The starting design is an antibody Fv directed at a thioredoxin domain-containing protein, and it sits on the target mainly through CDR-H3, with support from CDR-L2 and the neighboring VL framework. All structures here are predicted, and every effect on binding is a computational judgment of the modeled interface, not a measurement.

Target sequence: MIYLFGADWCANCKLVKPMLANVDYKYIDVDSDEGIALTAKYAIRGLPTMINVETTDRFTGVPKNVAELKQKMGI

Starting design: VH: QVQLVQSGAEVKKPGASVKVSCKASGYDTDYVVFSWVRQAPGQGIEWMGWIILSKDKTNYAQKVQGRVTMTTDRSTSTAYMDLRSLRSDDTAVYYCARSYLFEVGGKFYLVSFDVWGQGTTVTVSS VL: DVVMTQSPLSLPVTLGQPASISCRSSQSQLNSGGRISVNWFQQRPGQSPRRLIYKESYRASGVPDRFSGSGSGTDFTLKISRVEAEDVGFYYCMQSVHSPLTFGGGTKVEIK

Residues are numbered sequentially along each chain, not by an antibody scheme. In CDR-H3, VH F102 lies against target W9, V30, T39, I44 and L47, while VH E103 forms main-chain hydrogen bonds with target R45 and L47. VH V104, Y109 and V111 gather around target W9, and VH Y100, S112 and D114 meet target I36. The light chain faces an acidic patch, where VL K55 forms salt bridges with target D8 and D29, VL R51 pairs with target D33, and VL Y54 rests on target D31 and S32. Each trial is compared with the reference, the best design up to that point, which is initially the starting design.

Trial 1 makes the substitution VH L101A, at a CDR-H3 leucine that only grazes target R45. One would expect this variant to bind the target more tightly than the reference. The alanine is just as peripheral, but VH D30 gains a salt bridge with target R45, while contacts of VH Y100 with target T39, VH F102 with target W9 and VH D114 with target I36 lapse. A small, neutral side chain may let the loops settle more favorably around the arginine. This variant becomes the reference.

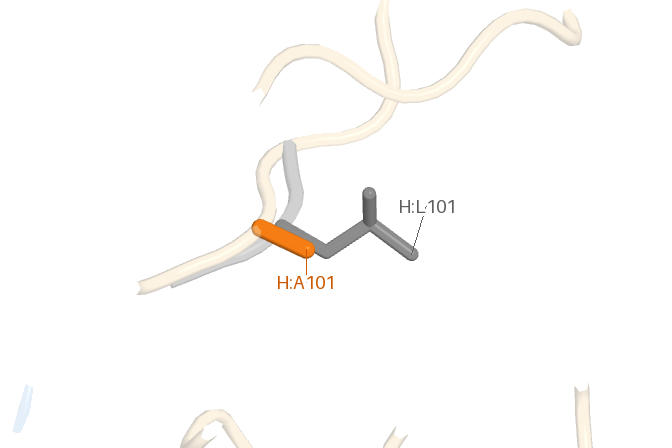
VH L101A, with the old side chain in gray and the new one in orange; target residues, blue in the close-ups, are too distant to be drawn here. Here and below, any dashes link polar atoms that lie close in one sampled model; a bond that most other predictions lack is treated as absent in the text.

Trial 2 tests VH F102L, replacing the ring that lies against target V30, T39, I44 and L47. With the leucine, predicted binding comes out weaker than for the reference. It keeps target V30, I44 and L47 and reaches R45, but loses T39. The salt bridge from VH D30 also disappears, although VH Y100, V104 and S112 pick up packing contacts. Leucine probably fills this largely hydrophobic site less completely than a broad aromatic ring, and the phenylalanine stays.

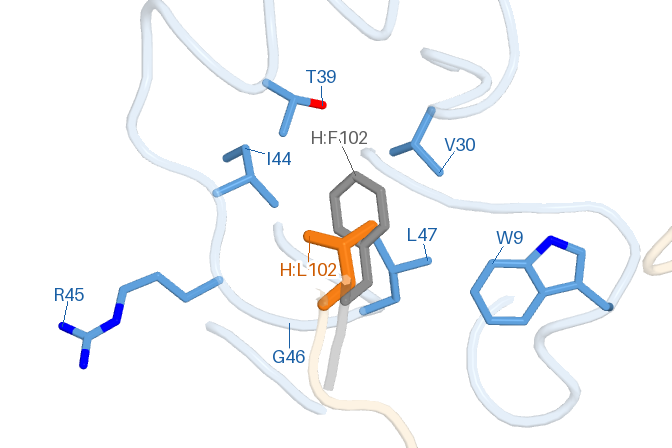
VH F102L among target W9, V30, T39, I44, R45, G46 and L47.

Trial 3 combines VL G33N+Y54F. The glycine, in CDR-L1, lightly brushes target A11 and K14, and the framework tyrosine rests on target D31. When the pair is modeled, the complex is destabilized. VL N33 only grazes target W9, and VL F54 contacts target D31 and S32. The heavy-chain packing lost in trial 1 returns, but VH D30 and Y31 lose their contacts with target R45 and A43, respectively. Either the loss of glycine's flexibility or the removal of a hydroxyl beside a polar surface could be responsible, and neither substitution is kept.

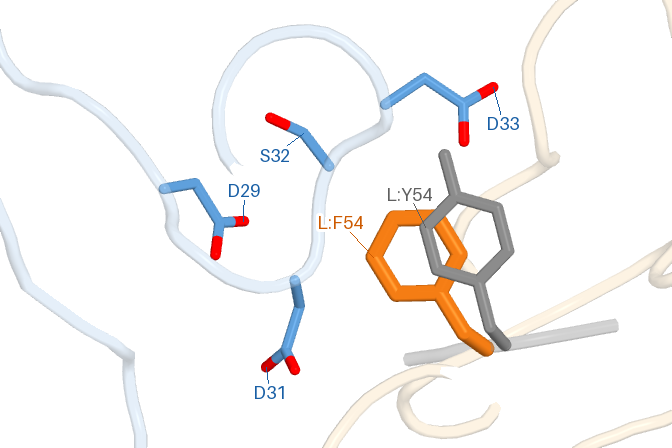
VL Y54F beside target D29, D31, S32 and D33.

Trial 4 introduces VH S112E, at a CDR-H3 serine in slight contact with target I36. For the binder carrying it, the predicted association is strongly disfavored relative to the reference. No reliable pose emerges, so new contacts cannot be assigned. Glutamate plausibly suits neither the hydrophobic isoleucine nor the nearby negative charge of target D31, and the serine is retained.

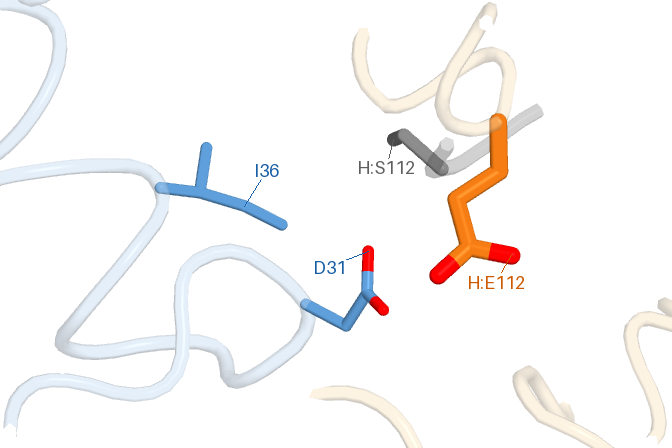
VH S112E near target D31 and I36.

Trial 5 makes VL G34R, at a CDR-L1 glycine on the fringe of target D8, W9 and K14. One would expect this variant to bind more weakly than the reference. The arginine lies against target W9 without forming a salt bridge to D8, and VL S61 regains a backbone hydrogen bond to target D33. These added contacts do not explain the outcome, though the loop may need the conformational freedom of glycine. The reference is unchanged.

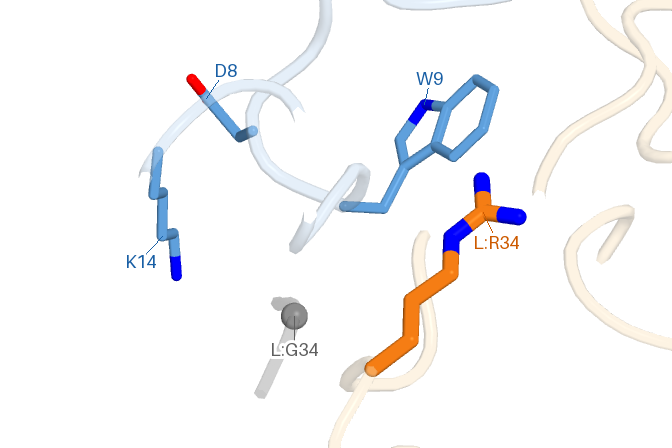
VL G34R with target D8, W9 and K14.

Trial 6 tests VH Y109R, exchanging a CDR-H3 tyrosine that rests against target W9. With arginine here, computed binding comes out weaker than for the reference, and the binder cannot be placed with confidence. Although arginine can stack on tryptophan, its flexible, charged side chain is probably a poor replacement for the tyrosine ring in this setting. The substitution is dropped.

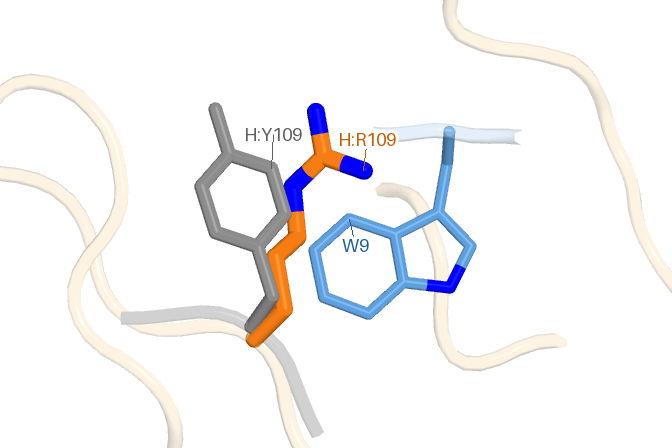
VH Y109R next to target W9.

Trial 7 pairs VH Y100T+VL K55E. The tyrosine contacts target I36, and the lysine forms salt bridges with target D8 and D29 while lying against D31. When these substitutions are modeled, the complex is greatly destabilized and has no dependable pose. Reversing the charge amid aspartates would be expected to turn attraction into repulsion, and threonine offers the isoleucine less surface than tyrosine does. Their separate effects are unknown, and both are discarded.

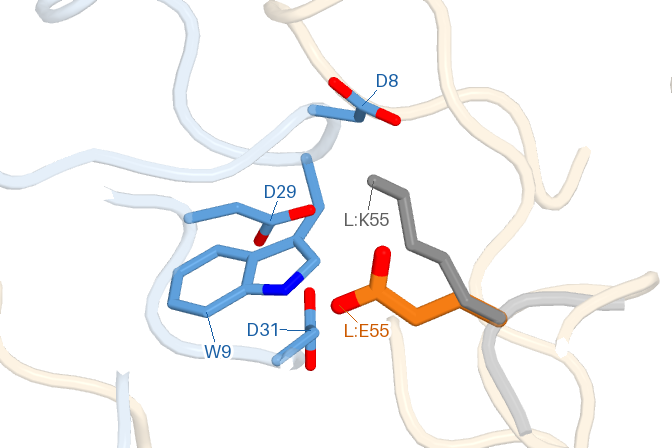
VL K55E, with the variant laid onto the earlier design's pose, near target D8, W9, D29 and D31.

Trial 8 combines VH Y100F+E103V, changing the tyrosine on target I36 and the glutamate whose main chain bonds to target R45 and L47. For this binder, the modeled association is disfavored relative to the reference, and its placement is uncertain. Valine retains the backbone groups needed for those bonds, but removes a negative charge near the arginine and could alter the loop's shape. The missing tyrosine hydroxyl may matter instead, or as well. Neither change is carried forward.

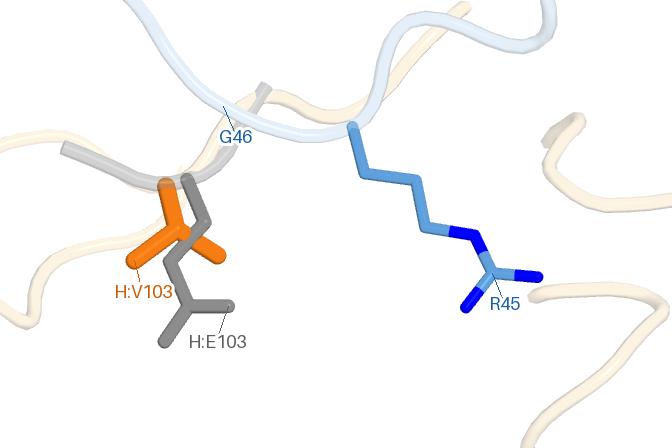
VH E103V beside target R45 and G46.

Trial 9 makes VH Y109D, again at the tyrosine that lies on target W9. One would expect this variant to bind far more weakly than the reference. It yields no trustworthy pose. A short carboxylate side chain offers little surface to the indole ring and brings negative charge toward an already acidic face. Since arginine also fares poorly, the likely common cause is loss of the tyrosine's particular fit, and the tyrosine remains.

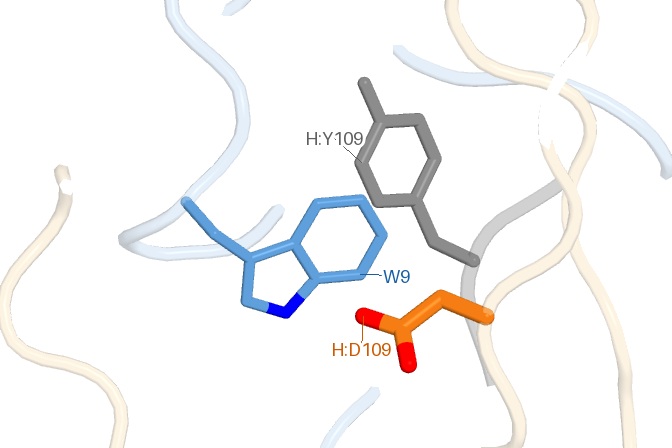
VH Y109D next to target W9.

Trial 10 introduces VL N31P, at a CDR-L1 asparagine with no persistent target contact. With the proline, predicted binding comes out stronger than for the reference. The new residue also stays clear of the target, and the only change noted elsewhere is that VH Y31 leaves target A43. The contacts therefore do not account for the gain. Proline restricts the backbone and may hold CDR-L1 in a suitable shape. This variant, which also carries VH L101A, becomes the reference.

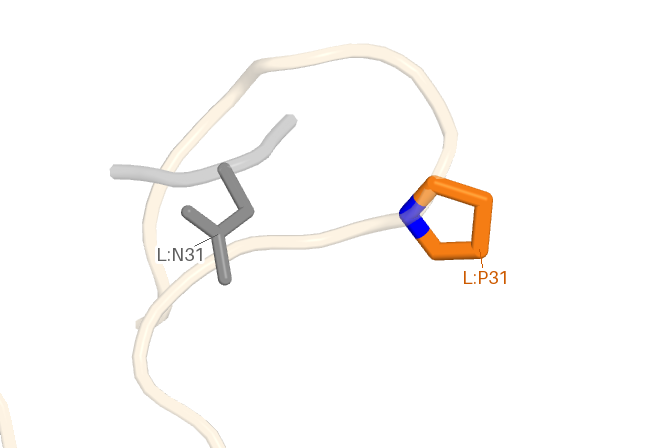
VL N31P, with the old binder laid onto the new pose and no target residue near enough to be drawn.

Trial 11 tests VL S37Y, at a CDR-L1 serine that just reaches target W9 and D31. When this substitution is modeled, the complex is destabilized. The tyrosine presses against target D8 and W9 and hydrogen-bonds to the backbone of W9, but VL R35 loses its salt bridge with target D8. The bulky ring seems to gain its contacts at the expense of a more useful charge pair, and the serine is kept.

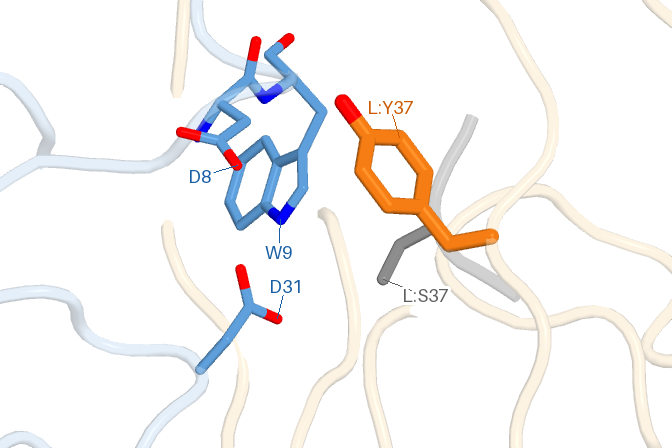
VL S37Y with target D8, W9 and D31.

Trial 12 makes VL Y54L, at the framework tyrosine that now covers target D31 and S32. For the binder carrying leucine, the computed association is disfavored relative to the reference. VL L54 reaches only target S32, and VH T29 loses contact with target A40. Tyrosine's long, polar-tipped ring probably suits this surface better, a reading consistent with the phenylalanine variant in trial 3, although that carried another substitution. The reference stands.

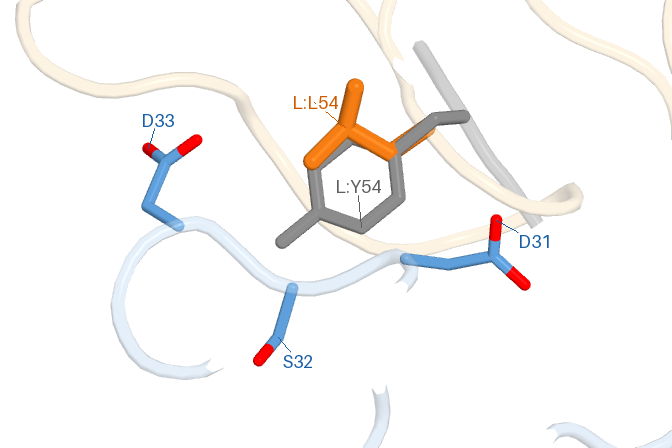
VL Y54L beside target D31, S32 and D33.

Trial 13 introduces VH A101D, at the alanine that makes only glancing contact with target R45. One would expect this variant to bind much more weakly than the reference, and no reliable pose is obtained. A nearby arginine is evidently not enough to make an acid welcome. Aspartate may be poorly solvated here or may disturb CDR-H3. Alanine, the preferred residue of those tried at this position, stays.

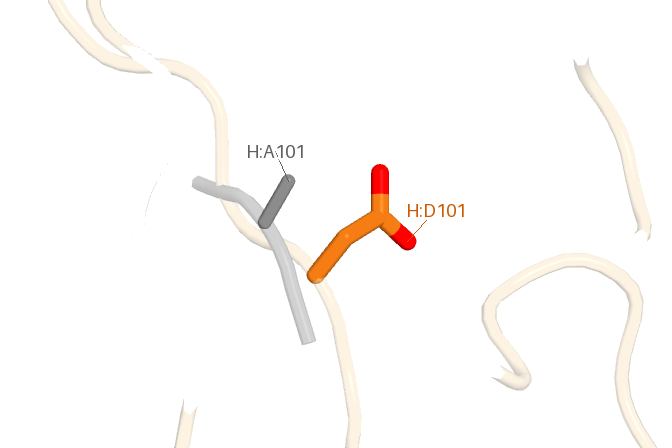
VH A101D, with no target residue close enough to be drawn.

Trial 14 shortens adjacent CDR-H3 side chains with VH E103D+V104A. The glutamate makes the main-chain bonds to target R45 and L47, and the valine contacts target C10 and L47. With this pair, predicted binding comes out stronger than for the reference. VH D103 preserves the backbone bonds, while VH A104 only skims target W9, C10 and L47. VH F102 extends its contacts to target I36 and VL S37 gains a hydrogen bond to target D31, although VH T29 leaves target A40. The smaller residues may let the loop seat more closely while keeping the charge that valine removed in trial 8. Neither can be credited alone, and both enter the reference.

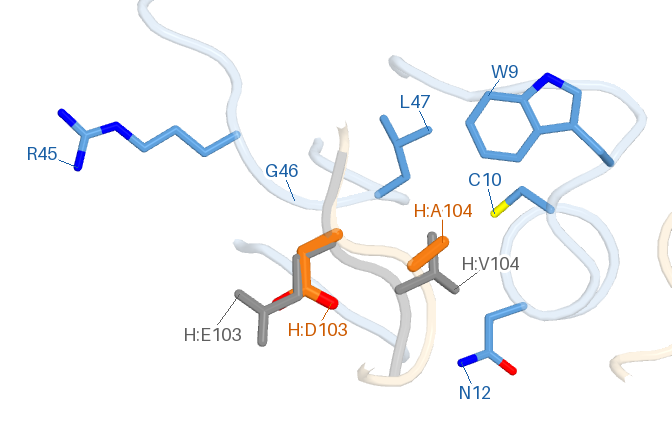
VH E103D+V104A with target W9, C10, N12, R45, G46 and L47.

Trial 15 combines VH Y109W+VL R35K. The tyrosine rests on target W9, and the arginine, in CDR-L1, lies against target D8 and forms a salt bridge with it. When the pair is modeled, the complex is strongly destabilized. VH W109 still contacts target W9, and VL K35 still touches target D8, but without the salt bridge. The contacts of VH F102 with target I36 and VL S37 with target D31 also vanish. Lysine may not reproduce the reach and geometry of the guanidinium group, or the larger ring may shift the interface. The trial cannot distinguish these causes, and neither substitution is retained.

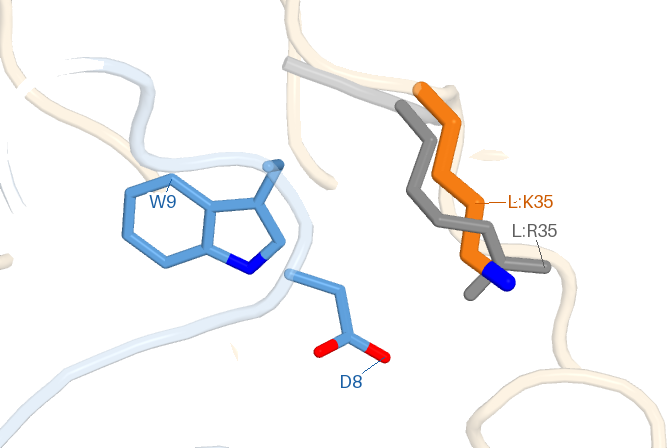
VL R35K near target D8 and W9.

Trial 16 revisits VH F102L in the current background, where the phenylalanine contacts target V30, I36, T39, I44 and L47. For this binder, the predicted association is heavily disfavored relative to the reference. Leucine again meets target V30, I44, R45 and L47, but misses I36 and T39. VH S112 moves against target I36, while VH V111 and VL S37 both lose contact with target D31. The penalty is larger than in trial 2, perhaps because the ring now spans more of the site. The phenylalanine is kept.

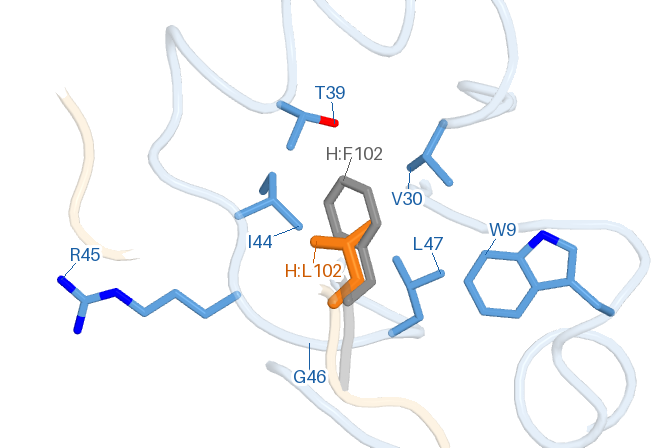
VH F102L in the later background, among target W9, V30, T39, I44, R45, G46 and L47.

The best design overall is that of trial 14, which carries VH L101A+E103D+V104A and VL N31P. It is predicted to bind far better than the starting design, and its interface is modeled with confidence.

Final design: VH: QVQLVQSGAEVKKPGASVKVSCKASGYDTDYVVFSWVRQAPGQGIEWMGWIILSKDKTNYAQKVQGRVTMTTDRSTSTAYMDLRSLRSDDTAVYYCARSYAFDAGGKFYLVSFDVWGQGTTVTVSS VL: DVVMTQSPLSLPVTLGQPASISCRSSQSQLPSGGRISVNWFQQRPGQSPRRLIYKESYRASGVPDRFSGSGSGTDFTLKISRVEAEDVGFYYCMQSVHSPLTFGGGTKVEIK

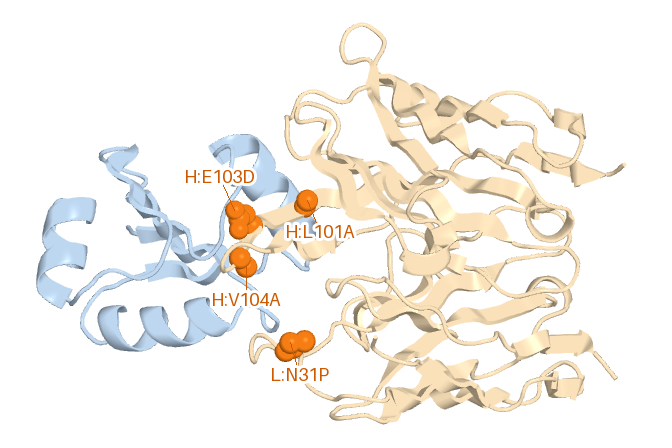
The whole final complex, with the target in pale blue, the binder in pale orange and the side chains that differ from the start as orange spheres.

The predictions favor a binder that anchors an aromatic ring, here VH F102, among target V30, I36, T39, I44 and L47, with VH Y100 also covering I36. Next to this anchor, the main chain of VH D103 pairs with target R45 and L47, while VH D30 supplies a salt bridge to R45 and VH Y31 lies against it. Target W9 is best met by tyrosine at VH 109, supported by VH V111 and VL V97. The target's acidic patch calls for basic side chains, with VL R35 at D8, VL K55 at D8 and D29, and VL R51 at D33. Around target D31, the preferred partners are tyrosine at VL 54 and a small hydrogen-bonding serine at VL 37.

Around these contacts, the predictions favor compact residues, namely alanine at VH 101 and the aspartate and alanine pair at VH 103 and 104, along with proline at VL 31 and glycine at VL 34. They argue against replacing the anchor ring with leucine, placing acids at VH 101, 109 or 112 or an arginine at VH 109, and adding bulk in CDR-L1 at VL 34 or 37. Variants that give up the salt bridges to target D8 also fare worse in the models, even when they gain packing in exchange.